# Mutating a minibinder against a phage single-stranded DNA-binding protein

The binder covers a mostly helical surface of a single-stranded DNA-binding protein from an unclassified Caudoviricetes phage. One stretch of this surface offers proline and polar side chains, and a neighbouring acidic helix presents a phenylalanine. All structures and binding effects described here come from computation, and none has been measured.

Target sequence: MGKVSIQKSGTFSSGSNNEFFTLADHGDSAIVTLLYDDPEGEDMDYFVVHEADVDGRRRYINCNAIGEDGETVHPDNCPLCQNGFPRIEKLFLQLYNHDTGKVETWDRGRSYVQKIVTFINKYGSLVTQPFEIIRSGAKGDQRTTYEFLPERPEDSATLEDFPEKSELLGTLILDLDEDQMFDVVDGKFTLQEERSSSRSNSRRGASPAPRRGSGRESSQGRTAERTPSVSRRTPPTRGRGF

Starting binder, 74 residues: DYEERFRKYGYSSMEEVARRIVEEIRRRFGITLEEADYLLGKGFFENFLQYAEDPLLSAIRYTRKRLEYLRRKQ

Predicted complex (target, then binder):
């Protein structure tokens, strides 16, 4: 029952596909295939999230304020909304990186929704159209852009030709319940198993989650991420907080 | 849009909304004014009032949830 084949050594690791895609420096590039084949873009991984520090790392947390219709906002359903954590619209592009041989996730702002819709309209299915993505911008440069150069199409490609995409909710995007969100608010939330007790234990996982004292999303630049079209057609794939 | 909601509930400004809500929370839950102000925070009103049909009821529900959570964590 617990025995495994030694010929399979190195293949049994769990959680294998939760890596972010990044290009670190100016001129860095990769050849990728966006792992989506829906002609209406309804399979896009589009979420409304919050950001918080958890165990010393910046993490995405699924917002519980979005109704089942994917459009109605119910802030009373989300302790993070109620504590002034901004709602952030994020597109999580799962892609096969041909340079690493892995499925990786590229977190992009709302402005990429229109770019992806344009690609779907032009190429039909994204899974058949590899791109070379090239970074233009020095490390840390806020004006960084990415150029997409189409590669030779693979017209017969399907999602089955690639490693399986990750389930983002519950992995890269934390799916927290009400009490866990209050733990985040208080800077007490941790992913360590021994600290999941509901009893009143004083936790040393007190690395503070950022408290968003203002919580204002109307300050300059923040609202510029709202670029509408495809985001409204993506089915709600988020969480159980409703 | 906020001004219409303020008139509907008899408030003349956002500051008055916040003050009246914090005072009612203090009275209803038997907590200090400092505790009520802490629980509700500045960003709460700015995010909440965009969506809440009844801001006082929303604040009451939130405060109840928050206090129940704090009791569970004792």
């Amino acid at each position: 029952m617990g025995k495994v084949s030694i010929q399979k050594s190195g293949t049994f690791s769990s959680g294998s596909n939760n890596e972010f895609f990044t290009l670190a420096d100016h001129g860095d590039s990769a050849i990728v295939t966006l792992l989506y084949d829906d002609p209406e873009g309804e399979d896009m991984d589009y979420f409304v999230v919050h950001e918080a520090d958890v165990d010393g790392r910046r993490r995405y947390i699924n917002c519980n304020a979005i109704g089942e219709d994917g459009e109605t906002v119910h802030p009373d359903n989300c302790p993070l909304c109620q504590n002034g954590f901004p709602r952030i619209e994020k597109l999580f592009l799962q892609l096969y990186n041909h340079d690493t041989g892995k499925v990786e996730t590229w977190d992009r702002g709302r402005s990429y929704v229109q770019k992806i819709v344009t690609f779907i309209n032009k190429y039909g299915s994204l899974v058949t159209q590899p791109f070379e993505i090239i970074r233009s911008g020095a490390k840390g440069d806020q004006r960084t852009t990415y150029e997409f150069l189409p590669e030779r199409p693979e017209d017969s490609a399907t999602l089955e030709d690639f490693p399986e995409k990750s389930e983002l909710l519950g992995t890269l995007i934390l799916d927290l319940d009400e009490d866990q969100m209050f733990d985040v608010v208080d800077g007490k939330f941790t992913l360590q198993e021994e600290r999941s007790s509901s009893r009143s234990n004083s936790r040393r996982g007190a690395s503070p989650a950022p408290r968003r004292g203002s919580g204002r999303e109307s300050s300059q630049g923040r609202t510029a991420e709202r670029t509408p079209s495809v985001s409204r057609r993506t089915p709600p794939t988020r969480g159980r907080g409703f | 849009d906020y001004e219409e909601r303020f008139r509907k509930y008899g408030y003349s400004s956002m500051e008055e909304v916040a003050r009246r809500i914090v005072e009612e929370i203090r009275r209803r839950f038997g907590i200090t004014l400092e505790e009520a102000d802490y629980l509700l925070g500045k960003g709460f009103f700015e995010n909440f009032l965009q969506y809440a049909e009844d801001p006082l009821l929303s604040a009451i529900r939130y405060t109840r949830k928050r206090l129940e959570y704090l009791r569970r964590k004792q």

Each round mutates the parent sequence, the best binder so far, and is judged against it.

## Round 1: tyrosine 62 to arginine, arginine 66 to isoleucine

Binder Tyr62 lies against target Gln82 and Phe182 and hydrogen-bonds to Asn83. Binder Arg66 also touches Phe182 and forms a salt bridge with Asp186. The predicted effect is negative, and no reliable pose emerges. Losing an aromatic ring and a charge pair together probably weakens the site around Phe182.

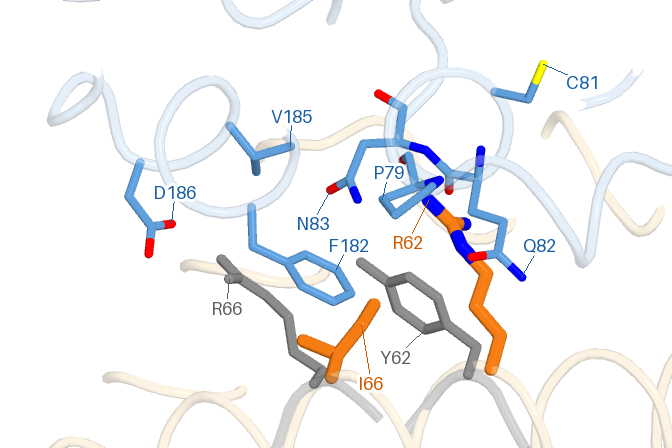
Tyrosine 62 to arginine and arginine 66 to isoleucine, overlaid on the parent pose near target Gln82, Phe182 and Asp186 (old side chains gray, new orange, target blue). Only one of the repeated predictions is pictured each time, with dashes for its possible hydrogen bonds; the text goes by what most predictions agree on, which may be fewer bonds.

## Round 2: tyrosine 38 to glutamine, tyrosine 69 to leucine

Binder Tyr38 grazes target Asp186, while Tyr69 covers target Asp179, Phe182 and Asp183, hydrogen-bonding to the last. This variant underperforms in silico and has no dependable placement. Leucine cannot supply that hydrogen bond, though either mutation could be responsible.

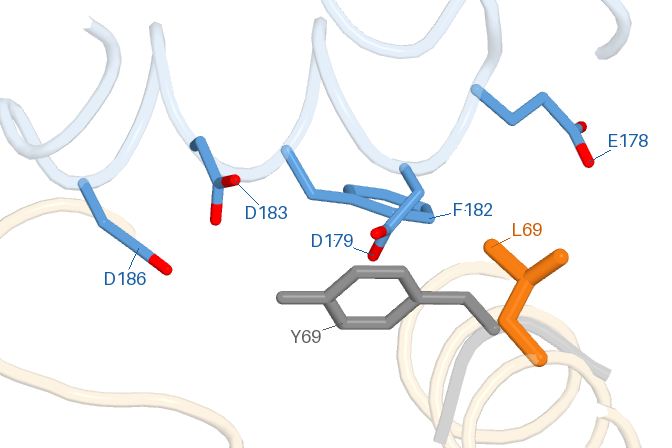
Tyrosine 69 to leucine, with target Asp179, Phe182 and Asp183.

## Round 3: asparagine 47 to glutamine, phenylalanine 48 to methionine, lysine 65 to arginine

Binder Asn47 brushes target Cys81 and Gly84, and Phe48 rests on target Pro75, Asp76 and Gln82. Binder Lys65 touches target Phe182, hydrogen-bonds to the Asp76 backbone and pairs with Glu178. The predicted effect is strongly positive, making this the parent sequence.

In a shifted pose, Gln47 contacts target Cys81 and hydrogen-bonds to Arg87. Met48 stays on target Asp76 and Gln82, and Arg65 keeps both polar links while lying along Glu178. Binder Ser58 and Tyr62 now press against target Asp76. Glutamine's reach and methionine's flexibility may allow a closer fit, but the credit cannot be divided.

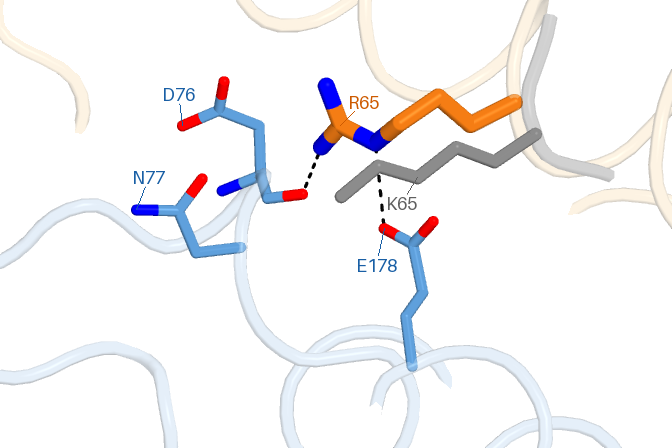
Lysine 65 to arginine beside target Asp76 and Glu178, with the old binder overlaid on the new pose.

## Round 4: phenylalanine 44 to tyrosine, tyrosine 62 to phenylalanine, arginine 66 to tyrosine

Binder Phe44 now only skims target Gln82, while Tyr62 and Arg66 bond to target Asn83 and Asp186 respectively. The trio underperforms badly in silico. The pose shifts, Tyr44 meets target Gln82 and binder Tyr69 bonds to Asp186. Both Phe62 and Tyr66 touch target Phe182, but their predecessors' polar links are gone, suggesting that ring contact alone is insufficient.

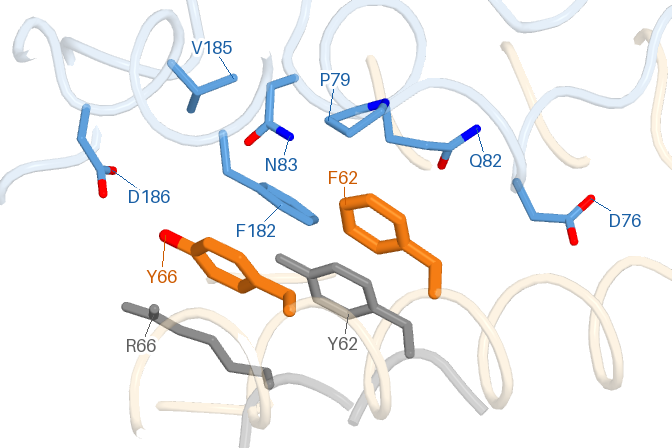
Tyrosine 62 to phenylalanine and arginine 66 to tyrosine, with target Asn83, Phe182 and Asp186.

## Round 5: leucine 33 to valine, glycine 41 to aspartate

Binder Leu33 has no stable target contact, and Gly41 sits lightly against target Gln82 and Asn83. The predicted effect is large and negative. Neither replacement engages the target, and binder Ser58 and Tyr62 stop packing against Asp76. The loop may need glycine's flexibility, or valine may unsettle its helix.

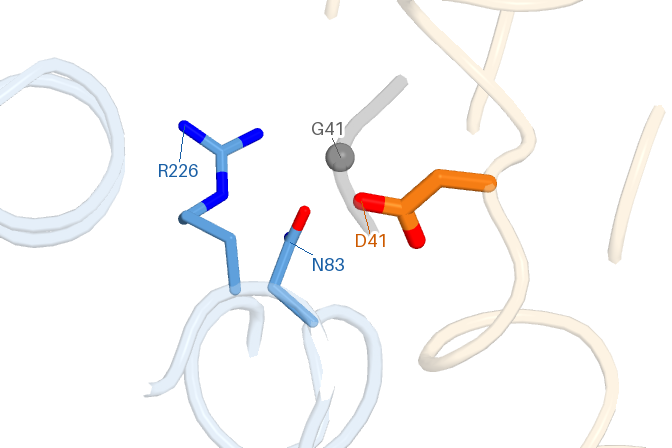
Glycine 41 to aspartate with target Asn83 and Arg226, the old binder overlaid on the new pose.

## Round 6: alanine 18 to leucine, alanine 52 to histidine

Binder Ala18 makes no lasting target contact, whereas Ala52 nestles against target Pro75. In silico, the variant underperforms by a wide margin. His52 meets target Thr72 and His74 instead, in a shifted pose where binder Lys42 reaches Asn83 and Gln50 bonds to Arg87. Histidine may be too bulky beside the proline.

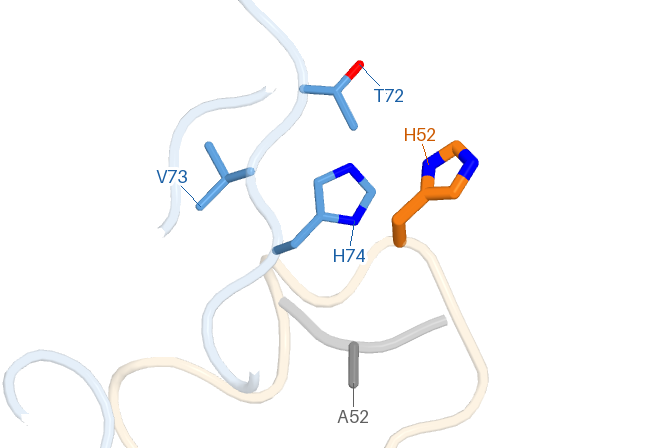
Alanine 52 to histidine near target Thr72, Val73 and His74, the old binder overlaid on the new pose.

## Round 7: methionine 48 to glutamate, serine 58 to alanine

Both binder residues contact target Asp76, and Met48 also touches Gln82. The predicted effect is sharply negative, leaving the pose uncertain. Glutamate would bring like charge toward Asp76, while alanine removes a hydroxyl suited to a carboxylate.

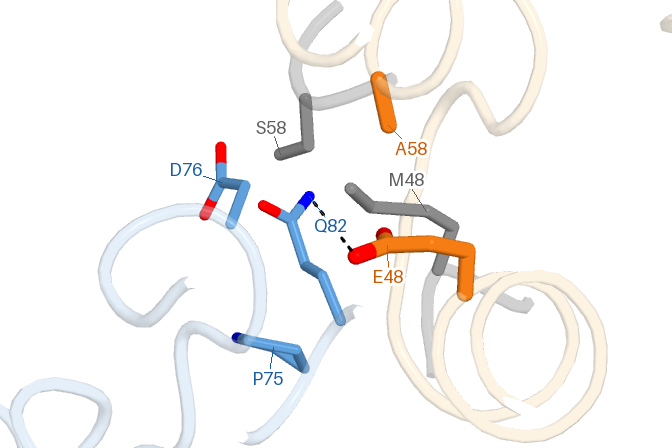
Methionine 48 to glutamate and serine 58 to alanine, with target Pro75, Asp76 and Gln82.

## Round 8: glycine 43 to phenylalanine, phenylalanine 44 to serine, lysine 73 to histidine

Binder Gly43 shares a backbone hydrogen bond with target Gln82, which Phe44 grazes. Binder Lys73 pairs with target Asp183. The variant heavily underperforms in silico. Phe43 leans on target Gln82, Ser44 takes over the backbone bond, and His73 touches Asp179 without a salt bridge. A rearranged loop may explain why the binder shifts and positions 58 and 62 lose their packing against target Asp76.

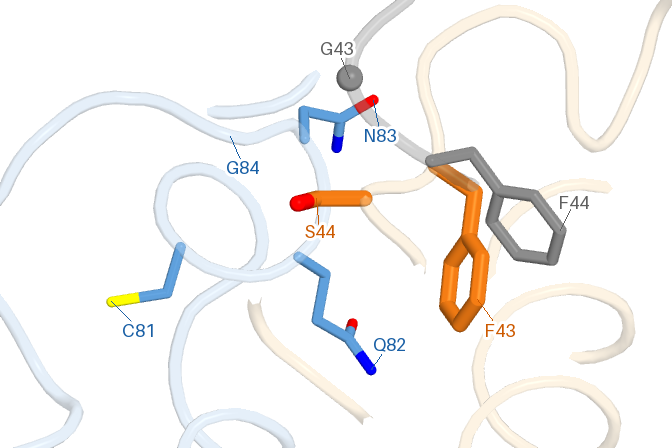
Glycine 43 to phenylalanine and phenylalanine 44 to serine near target Gln82 and Asn83, the old binder overlaid on the new pose.

## Round 9: methionine 48 to phenylalanine, arginine 65 to glutamate, leucine 70 to lysine

Binder Met48 touches target Asp76 and Gln82, Arg65 links the Asp76 backbone to Glu178, and Leu70 brushes Asp186. A strongly negative effect is predicted, with no credible pose. Phe48 was compatible with the starting interface, so repulsion between Glu65 and target Glu178 is a likelier cause.

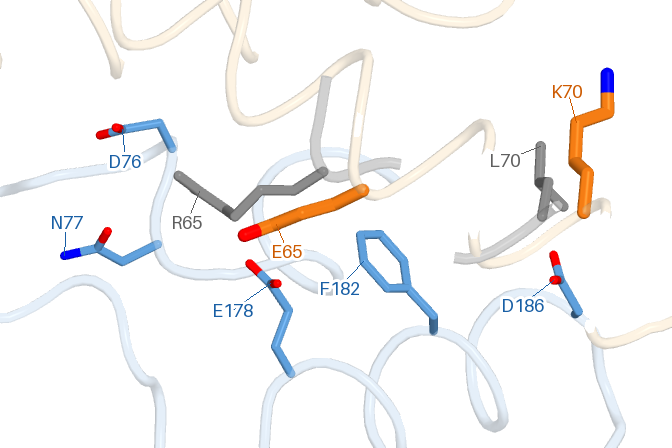
Arginine 65 to glutamate and leucine 70 to lysine, overlaid on the parent pose near target Asp76, Glu178 and Asp186.

## Round 10: glutamate 15 to glutamine, lysine 73 to glutamate

Binder Glu15 has no steady target partner, and Lys73 forms a salt bridge with target Asp183. The predicted effect is roughly neutral, so the parent sequence stays. In a shifted pose, Glu73 sits near the like-charged target Asp183 but pairs with Lys188, which plausibly compensates.

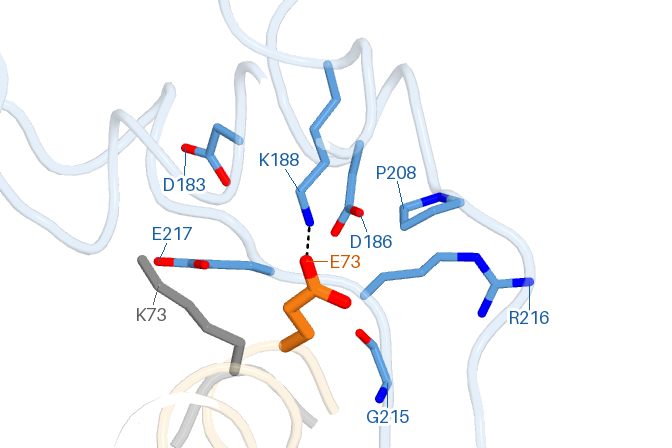
Lysine 73 to glutamate near target Asp183 and Lys188, the old binder overlaid on the new pose.

## Round 11: phenylalanine 45 to valine, tyrosine 62 to leucine, tyrosine 69 to tryptophan

Binder Phe45 lacks stable target contact. Tyr62 and Tyr69 both touch target Phe182, bonding to Asn83 and Asp183 respectively. The combination underperforms severely in silico and finds no reliable pose. Removing both hydroxyls while reshaping the packing around Phe182 could account for this.

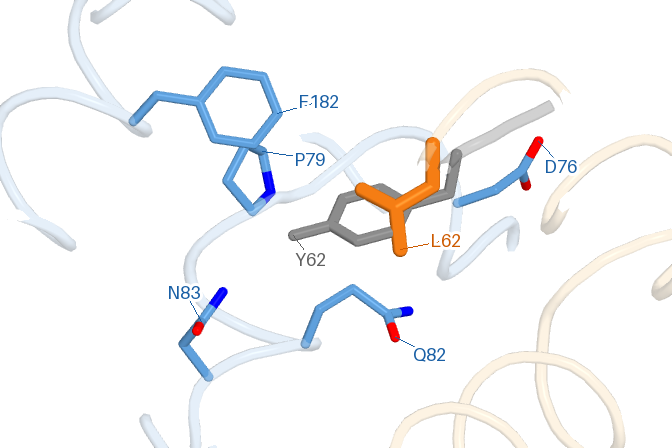
Tyrosine 62 to leucine, overlaid on the parent pose near target Gln82, Asn83 and Phe182.

## Round 12: alanine 18 to leucine, phenylalanine 44 to isoleucine, serine 58 to lysine

Binder Ala18 does not engage the target, Phe44 skims target Gln82, and Ser58 abuts Asp76. The predicted effect is steeply negative, and the placement is unresolved. Lysine complements aspartate in charge but may not fit here. Leu18, shared with round 6, could also disturb the fold.

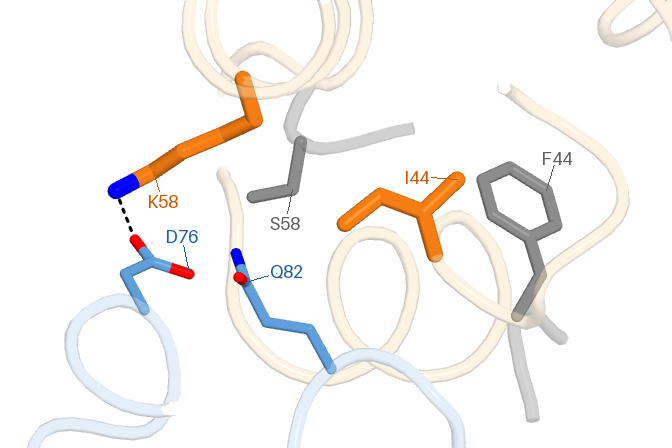
Phenylalanine 44 to isoleucine and serine 58 to lysine, with target Asp76 and Gln82.

## Round 13: tyrosine 11 to phenylalanine, aspartate 37 to glycine

Neither binder residue holds a target contact. The pair greatly underperforms in silico. As the pose shifts, binder Met48 gains target Pro75, while Ser58 and Tyr62 lose their packing against Asp76. The replacements still make no contacts that explain this, although glycine may loosen its helix.

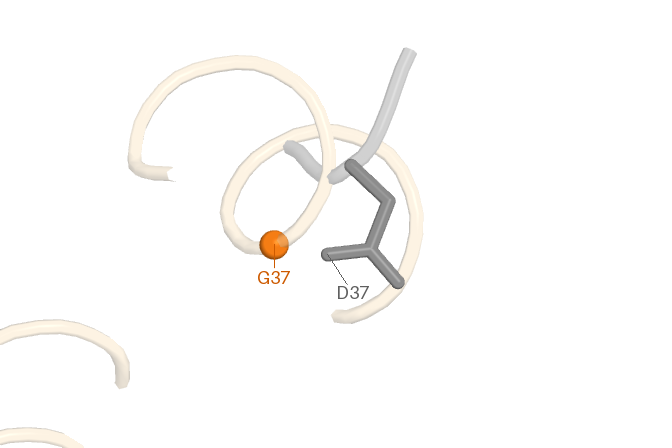
Aspartate 37 to glycine, the old binder overlaid on the new pose, with no target residue close enough to draw.

## Round 14: arginine 65 to tyrosine, tyrosine 69 to isoleucine

Binder Arg65 pairs with target Glu178, and Tyr69 spans target Asp179 and Phe182 while bonding to Asp183. The predicted effect is negative and large, without a trustworthy pose. The acidic helix presumably loses two polar partners at once.

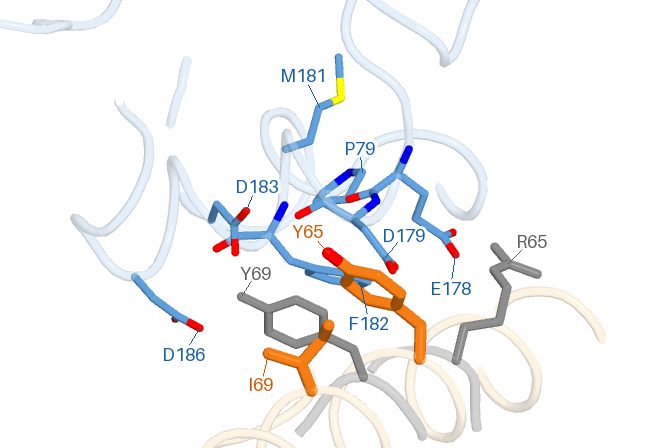
Arginine 65 to tyrosine and tyrosine 69 to isoleucine, overlaid on the parent pose near target Glu178, Phe182 and Asp183.

## Round 15: leucine 40 to valine, glycine 41 to glutamate, tyrosine 69 to asparagine

Binder Leu40 and Gly41 lightly touch target Gln82, with Gly41 also near Asn83, and Tyr69 lies on the acidic helix. In silico, this variant underperforms drastically. It adopts a different pose, with Glu41 touching target Asp186 and pairing with Lys188, and Val40 and Asn69 disengaged. One new salt bridge apparently cannot replace the original arrangement.

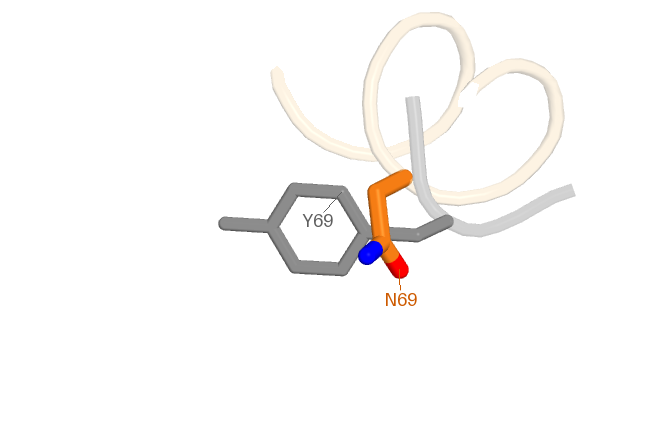
Tyrosine 69 to asparagine, the old binder overlaid on the new pose, with no target residue close enough to draw.

## Round 16: phenylalanine 44 to valine, leucine 70 to alanine

Binder Phe44 and Leu70 make only glancing contact with target Gln82 and Asp186 respectively. The predicted effect is very negative. The pose shifts, Val44 meets target Asn83, Ala70 disengages and binder Arg65 gains Phe182. Binder Gln47 loses its bond to target Arg87, and Tyr51 leaves Val73 and Pro75. The larger side chains may help position the binder's helices.

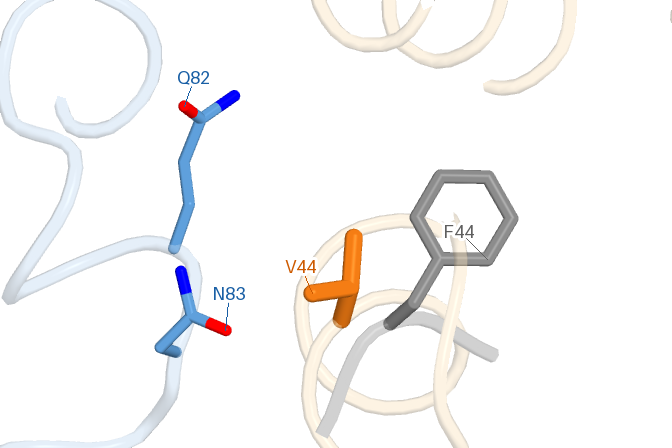
Phenylalanine 44 to valine near target Gln82 and Asn83, the old binder overlaid on the new pose.

## Round 17: lysine 8 to arginine, arginine 64 to glutamate

Neither binder residue has a stable target contact. The variant outperforms the parent sequence in silico and replaces it. Arg8 and Glu64 remain unengaged, but binder Lys42 now rests on target Asn83 and Gly84. The benefit is presumably indirect, since the mutated residues' contacts do not explain it.

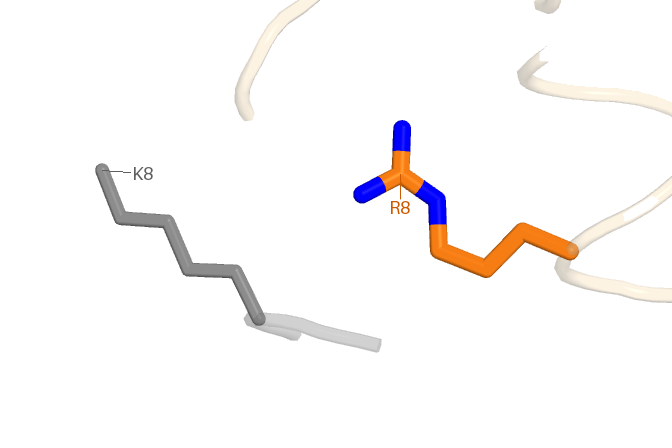
Lysine 8 to arginine, the old binder overlaid on the new pose, with no target residue close enough to draw.

## The resulting design

The best design carries the mutations of rounds 3 and 17. It far outperforms the starting binder in silico, with a confidently predicted interface.

Final binder: DYEERFRRYGYSSMEEVARRIVEEIRRRFGITLEEADYLLGKGFFEQMLQYAEDPLLSAIRYTERRLEYLRRKQ

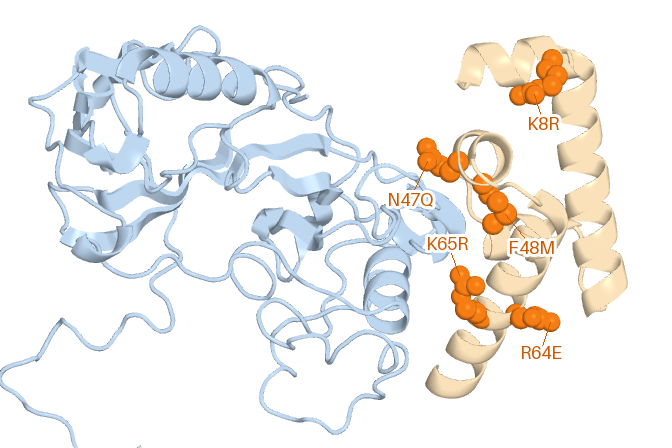
The final complex, with the target pale blue, the binder pale orange and side chains that differ from the start as orange spheres.

## What this target wants

Because mutations came in groups, individual preferences are inferences. Around target Phe182, the predictions favor binder side chains that both pack and form polar bonds: Tyr62 reaching Asn83, Arg66 pairing with Asp186 and Tyr69 bonding to Asp183. Binder Arg65 and Arg72 supply positive charge to target Glu178 and Asp179, while position 73 appears to tolerate either charge.

On the neighbouring stretch, the predictions favor binder Gln47 and Tyr51 as hydrogen-bond partners for target Arg87, flexible Met48 and small, polar Ser58 against Asp76, and a compact residue at 52. Binder glycines 41 and 43 and Phe44 seem worth keeping, as this region meets target Gln82 through its backbone.

The predictions disfavor acidic residues at binder positions 48 and 65, replacing Tyr62 or Tyr69, and adding bulk to the glycine-rich loop. They also argue against treating residues without target contacts as free to change, since such mutations move the outcome in both directions.